Target, a DUF5082 domain-containing protein from Lachnospiraceae (possibly a single domain of it): MNDTKIDAMFEILQTITKDITDMKKDITDMKKDMTDMKKDILGLKEETRDIRLHIENVTDKNISLLAENYCNLVQKLDENNKVTDNQLAYQIKVNYLISDMEKVKQEVAEIKKRIS

Starting minibinder, 80 residues: SNSSGDSSAEIQREIRELLVTINSLIFQAKRQLKDVEDDLAAKEASDEDNEGQIAVDKSRKATLQIIIATLKADRAALLN

Modelled complex:
């Protein structure tokens, strides 16, 4: 009768001991995983810093240069359009002068024939 | 025909009208020449890249100078 209670307690103690041993192994595995994750987090932090610096120092600067060049190009196109419109207006005025000069030249020639 | 006397007065009137027209055209051409010369001076003084526009302005200046010279020759022909 005492032997049956002792056997039952011994089986419970063996189960508890196994569970404690399994929990110690799990804790050891988790500590290794945490150490590996800390190393990975530090590596990602360094990579994120490098990416941020590249964006700030290279990518954003290049975008700003492209925007400046685009604005300068647009300004040059606007200036060329103004000059083209002015040059067309001048050419029209000059063409009217040439036409009127040719008419006068013909009339002078005709009058000179009538005088001679 | 019968237009001998009238033709002389008509010719003189036509000459006077042509001289007025020629002088008006010379004035117009000189005004346009001044405008082109002012535009050319402004573009040559500018720091901007205006080389193509300067070349066009120089061509227009030369054309206007030729127009003025031609009109002055026609005027001289009428006065002689």
């Amino acid at each position: 009768m005492n032997d049956t209670k002792i056997d039952a307690m011994f089986e419970i103690l063996q189960t508890i001991t196994k569970d404690i041993t399994d929990m110690k192994k799990d804790i050891t595995d988790m500590k290794k995983d945490m150490t590996d994750m800390k190393k990975d987090i530090l590596g990602l932090k360094e990579e994120t810093r490098d990416i941020r610096l590249h964006i700030e120092n290279v990518t954003d600067k290049n975008i700003s240069l492209l925007a400046e060049n685009y604005c300068n190009l647009v300004q040059k196109l606007d200036e060329n359009n103004k000059v083209t419109d002015n040059q067309l207006a001048y050419q029209i005025k000059v063409n009217y002068l040439i036409s009127d000069m040719e008419k006068v030249k013909q009339e002078v020639a005709e009058i000179k024939k009538r005088i001679s | 025909s019968n237009s001998s006397g009238d033709s002389s007065a008509e010719i003189q009137r036509e000459i006077r009208e042509l001289l007025v027209t020629i002088n008006s055209l010379i004035f117009q051409a000189k005004r346009q020449l001044k405008d082109v010369e002012d535009d050319l001076a402004a573009k040559e003084a500018s720091d901007e890249d205006n080389e193509g526009q300067i070349a066009v302005d120089k061509s227009r200046k030369a054309t206007l100078q030729i127009i003025i010279a031609t009109l002055k020759a026609d005027r001289a022909a009428l006065l002689n």

The site ran along a helical stretch of the target, from Gln87 and Tyr90 to Ile115. Hydrophobic residues such as Val94, Met101, Val104, Val108 and Ile111 were interspersed with the charged Lys93, Asp100, Glu107 and Arg114, and both binder helices lay against this surface. Nothing was measured: all structures and outcomes here are computed predictions. Each variant was made from the best binder so far, called the parent sequence, and compared with it.

## Variant 1

Leu64→Arg/Ala77→Asp put charges on helix 2, where the old residues touched target Val94 and Lys112, respectively. The ranking hardly moved, and the parent sequence was kept. Arg64 still met Val94 and added a hydrogen bond to the target's Tyr90 backbone, while Asp77 made a backbone hydrogen bond with Lys112. Arginine's long aliphatic stem may have stood in for leucine.

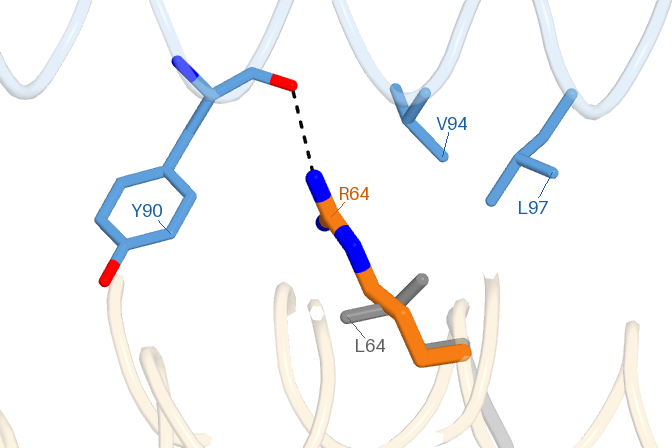
Leu64→Arg, with the old side chain in gray, the new one in orange, and target Tyr90, Val94 and Leu97 in blue. Each close-up shows one of several predicted models, with close polar atoms joined by dashes; the text goes by what most predictions agree on, which may be fewer bonds.

## Variant 2

Leu78→Met changed a residue near the end of helix 2 that rested on target Val108. The predicted effect was strongly negative, and the mutation was dropped. No reliable binding geometry emerged. Branched leucine may fit better than flexible methionine, but the contacts do not explain so large a loss.

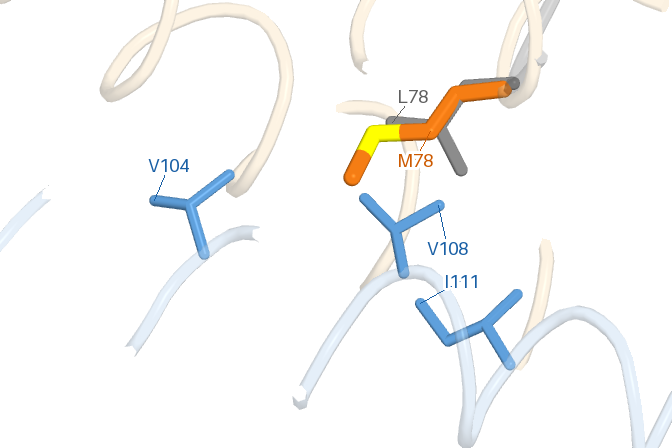
Leu78→Met beside target Val104, Val108 and Ile111.

## Variant 3

In Arg60→Val/Leu71→Arg, the old arginine had touched target Gln87 and Tyr90 and hydrogen-bonded to the Gln87 backbone, while the leucine lay against target Met101. The variant ranked far lower and was discarded. It could not be placed confidently on the target. A charge beside hydrophobic Met101 is a plausible cause, though neither mutation was tested alone.

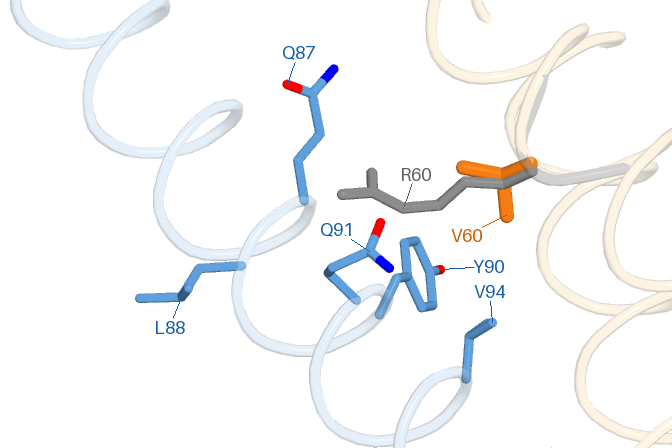
Arg60→Val near target Gln87, Tyr90, Gln91 and Val94.

## Variant 4

Gln28→Arg/Gln32→Thr replaced two helix 1 glutamines, the first grazing target Leu97 and the second touching target Lys93. The pair was expected to enhance affinity and entered the parent sequence. Arg28 lay along Leu97 and formed a salt bridge with target Asp100, while Thr32 kept the Lys93 contact. Binder Ala29 also settled against Leu97, and binder Asp35 and Val36 against target Tyr90. Arginine seems suited to a hydrophobic patch bordered by an acid, although the smaller threonine may have contributed too.

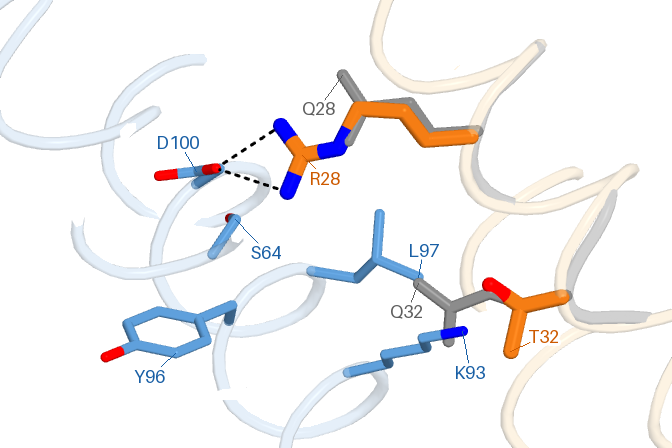
Gln28→Arg/Gln32→Thr with target Lys93, Tyr96, Leu97 and Asp100.

## Variant 5

Ile15→Leu/Val36→Tyr altered helix 1 contacts with target Ile111 and Tyr90, respectively. A large drop in affinity was predicted, so the parent sequence stood. The complex was too uncertain for new contacts to be read. Tyrosine may have crowded Tyr90 while the differently branched leucine loosened the other end of the helix.

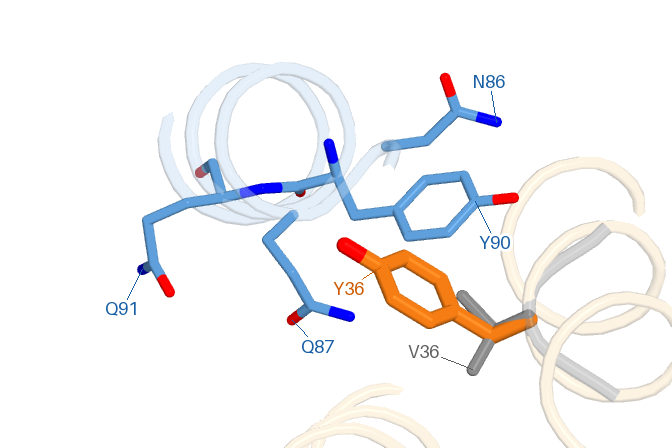
Val36→Tyr next to target Asn86, Gln87, Tyr90 and Gln91.

## Variant 6

Ile15→Leu/Leu25→Glu combined the same change at target Ile111 with replacement of a leucine that touched target Asp100. This ranked lower and was not kept. Leu15 only brushed Ile111, and Glu25 brought its negative charge close to Asp100. Looser packing and repulsion could both have contributed, outweighing some added contacts on helix 2.

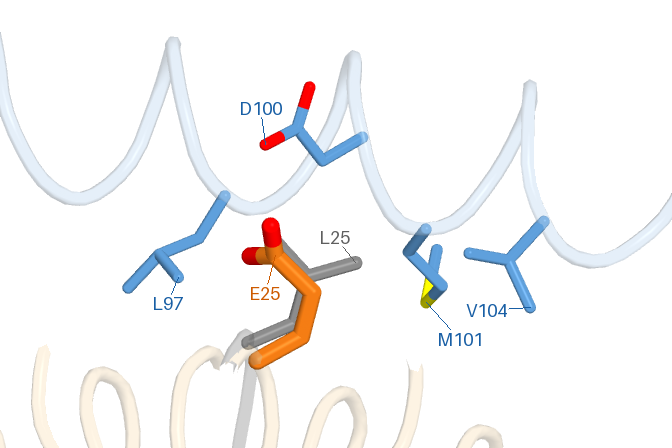
Leu25→Glu among target Leu97, Asp100, Met101 and Val104.

## Variant 7

Arg60→Leu removed a side chain that, in this parent sequence, hydrogen-bonded to target Gln87 and Gln91 and leaned on target Tyr90. The predicted effect was positive, and Leu60 was carried forward. It nestled against Tyr90 and Gln91, while binder Gln53 picked up a backbone hydrogen bond with Gln87. Binder Asp39 lost its hydrogen bond to Tyr90. A shorter, uncharged residue probably fitted this spot better, even at the cost of several polar contacts.

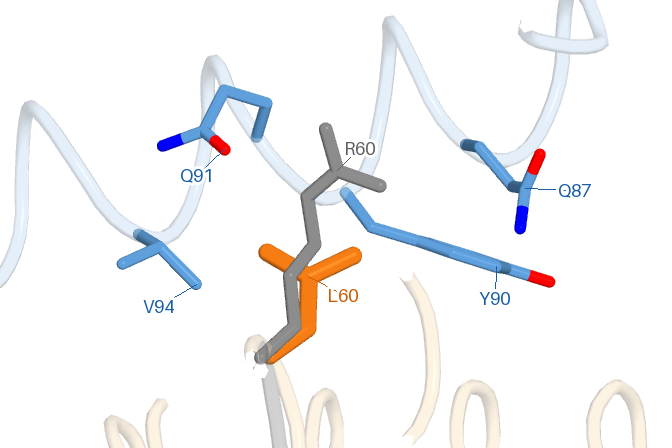
Arg60→Leu with target Gln87, Tyr90, Gln91 and Val94.

## Variant 8

Asp57→Glu lengthened a helix 2 acid that hydrogen-bonded to target Gln87. The mutation was expected to reduce affinity and was set aside. Glu57 touched Gln87 and target Tyr90, but the hydrogen bond was gone, as were helix 2 contacts with target Leu66, Leu73 and Lys76. Since the charge was unchanged, the extra methylene likely spoiled the geometry.

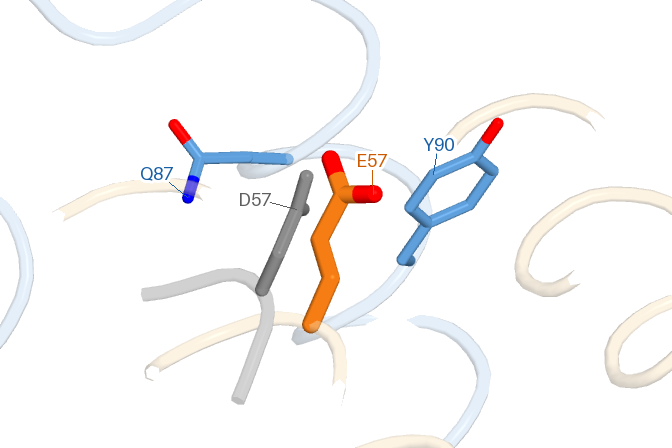
Asp57→Glu beside target Gln87 and Tyr90.

## Variant 9

Leu18→Arg/Leu71→Phe exchanged a helix 1 leucine touching target Val104, Glu107 and Val108, and a helix 2 leucine touching target Met101. The predicted effect was neutral, and both leucines stayed. Arg18 traded the valine contacts for a salt bridge to Glu107, while Phe71 spread across target Asp100, Met101 and Val104. Gains and losses may have cancelled.

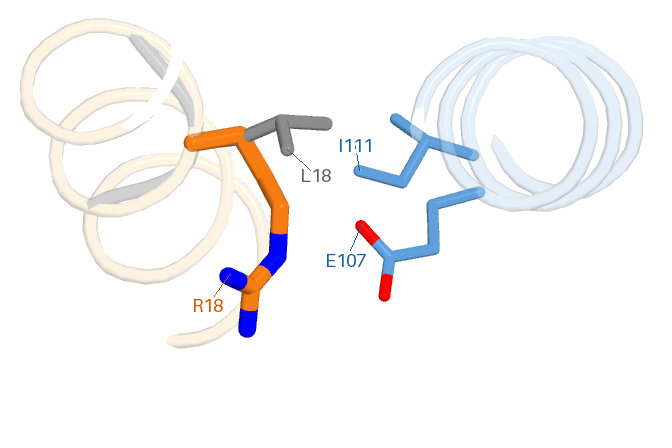
Leu18→Arg near target Glu107 and Ile111.

## Variant 10

Both helix 1 residues replaced in Val36→Leu/Asp39→Val had rested on target Tyr90. The variant ranked below the parent sequence, which was retained. Leu36 still met the ring, but Val39 scarcely reached it and binder Leu60 lost contact with it. Added hydrophobicity apparently could not make up for disturbed packing around Tyr90.

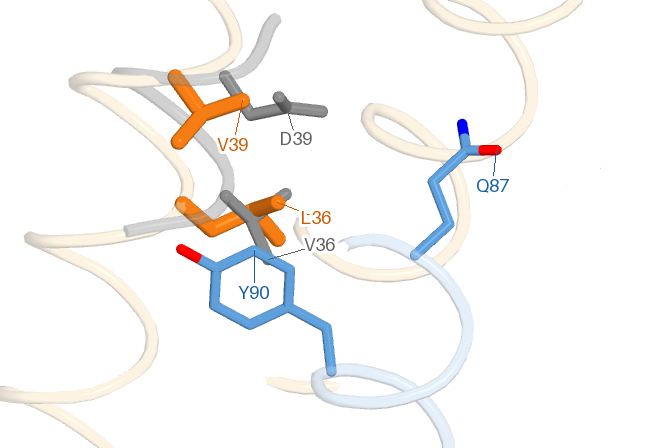
Val36→Leu/Asp39→Val with target Gln87 and Tyr90.

## Variant 11

Leu60→Asn/Ile66→Ala replaced two hydrophobic helix 2 residues, one on target Tyr90 and Gln91, the other on target Asn62 and Leu65. Predicted affinity was about the same, and neither mutation was adopted. Asn60 made only glancing contacts and Ala66 no lasting ones, while binder Thr63 reached target Val94. This suggests that the earlier gain at position 60 owed more to removing arginine than to leucine's packing.

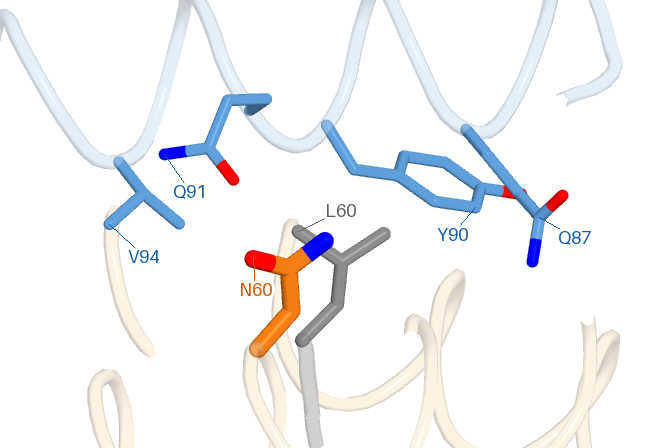
Leu60→Asn among target Gln87, Tyr90, Gln91 and Val94.

## Variant 12

Gln53→Glu/Ile66→Ala again trimmed the isoleucine at target Asn62 and Leu65, and also replaced a helix 2 glutamine touching target Gln87. The variant ranked roughly level with the parent sequence and did not replace it. Glu53 kept the backbone hydrogen bond with Gln87 and lay against target Lys82 and Thr84. Ala66 again had no stable partner, so the Ile66 contacts appeared dispensable.

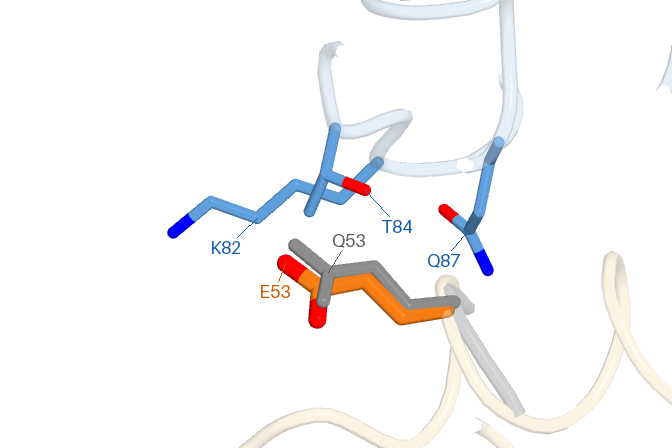
Gln53→Glu beside target Lys82, Thr84 and Gln87.

## Variant 13

In Glu17→Arg/Asp74→Leu, the helix 1 glutamate had no consistent target contact, and the helix 2 aspartate only skimmed target Val104, Lys105 and Val108. This variant ranked higher and became the parent sequence. Arg17 formed a salt bridge with target Glu107, and Leu74 pressed against Val108 and Lys105. Binder Glu14 lost its salt bridge to target Arg114 and sat near Glu107. Matching a target acid with a base and covering nonpolar surface plausibly both helped, but their shares are unknown.

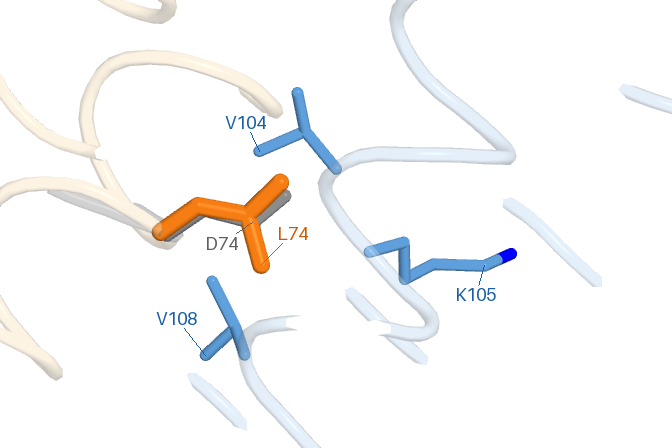
Asp74→Leu with target Val104, Lys105 and Val108.

## Variant 14

Val36→Tyr/Gln53→Tyr replaced the valine on target Tyr90 and a glutamine that hydrogen-bonded to the target's Lys82 backbone and touched target Gln87. The predicted effect was negative, and the pair was dropped. Tyr53 kept the Gln87 contacts but not the Lys82 bond. Tyr36 met Tyr90 while binder Leu60 came away from it, as in variant 10, again suggesting crowding by a larger residue at position 36.

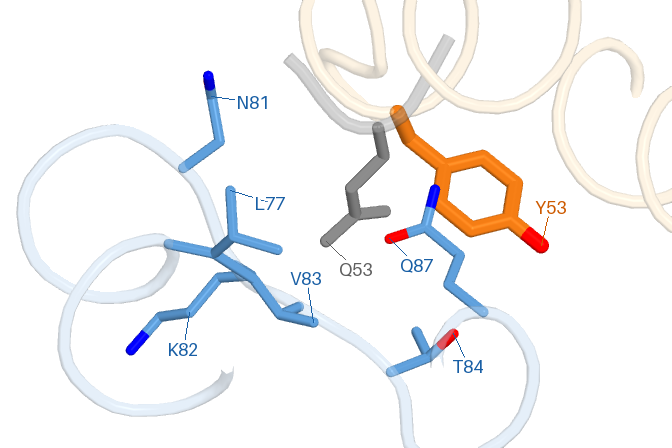
Gln53→Tyr near target Lys82, Val83, Thr84 and Gln87.

## Variant 15

Asp35→Met swapped a helix 1 acid lying against target Tyr90 for a nonpolar residue. Little change in affinity was expected, so Asp35 remained. Methionine touched the same ring, which suggests that this contact did not depend on charge.

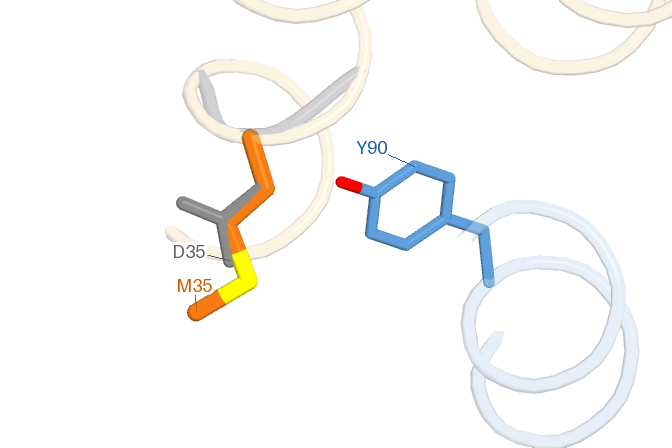
Asp35→Met beside target Tyr90.

## Variant 16

Gly52→Val/Leu64→Tyr enlarged two helix 2 residues, a glycine with no regular partner and the leucine on target Val94. The variant ranked lower and was not carried forward. Val52 reached target Leu77, and Tyr64 touched target Val94 and Leu97 and hydrogen-bonded to the Tyr90 backbone. However, binder Ala29, Thr32 and Asp39 lost their respective contacts with target Leu97, Lys93 and Tyr90. The added bulk may have displaced helix 1.

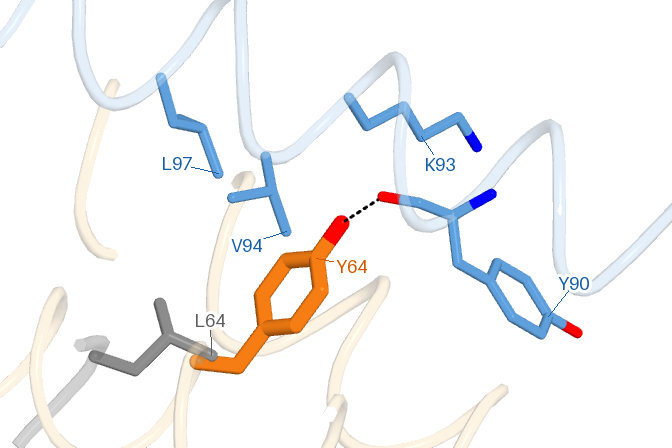
Leu64→Tyr among target Tyr90, Lys93, Val94 and Leu97.

## Variant 17

Ala77→Gly removed the methyl group from a helix 2 residue that made a backbone hydrogen bond with target Lys112. The ranking was essentially unchanged, and the parent sequence stood. Gly77 only grazed Lys112, while binder Leu18 gained a contact with target Ile111. The bond near the helix end probably mattered little.

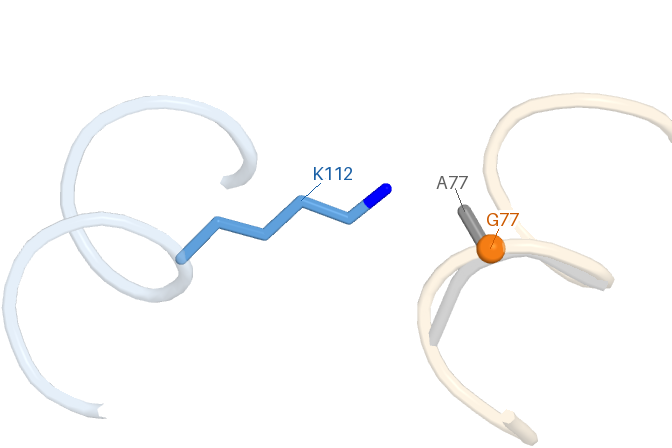
Ala77→Gly next to target Lys112.

## Final design

Variant 13 was the best overall, ranking far above the start with a confidently predicted interface. It carried Glu17→Arg/Gln28→Arg/Gln32→Thr/Arg60→Leu/Asp74→Leu.

Final sequence: SNSSGDSSAEIQREIRRLLVTINSLIFRAKRTLKDVEDDLAAKEASDEDNEGQIAVDKSLKATLQIIIATLKALRAALLN

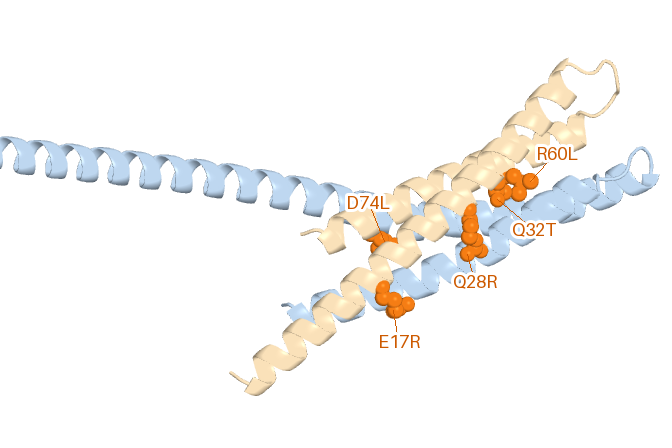
The whole final complex, with the target in pale blue, the binder in pale orange, and side chains that differ from the start as orange spheres.

## What the target wants

The predictions favored a continuous aliphatic face on the binder: Ile15, Leu18 and Ile22 on helix 1, and Leu64, Ile67, Leu71, Leu74 and Leu78 on helix 2, covering the target from Val94 to Ile111. Alongside it, they favored arginines at binder positions 17 and 28, paired with target Glu107 and Asp100, although each arrived with a second mutation.

Around target Gln87 and Tyr90, fit seemed to count for more than hydrophobicity. The preferred binder had compact Thr32 and Val36, hydrogen-bonding Gln53 and Asp57, and a medium-sized, uncharged residue at position 60. Binder positions 35, 66 and 77 tolerated the changes tried.

The clearest mutations to avoid were Leu78→Met and Asp57→Glu, both conservative and each predicted to reduce affinity on its own. Paired mutations also argued, less directly, against leucine at binder position 15, larger residues at 36, tyrosine at 64, an acid at 25 facing target Asp100, and arginine at 71 facing target Met101.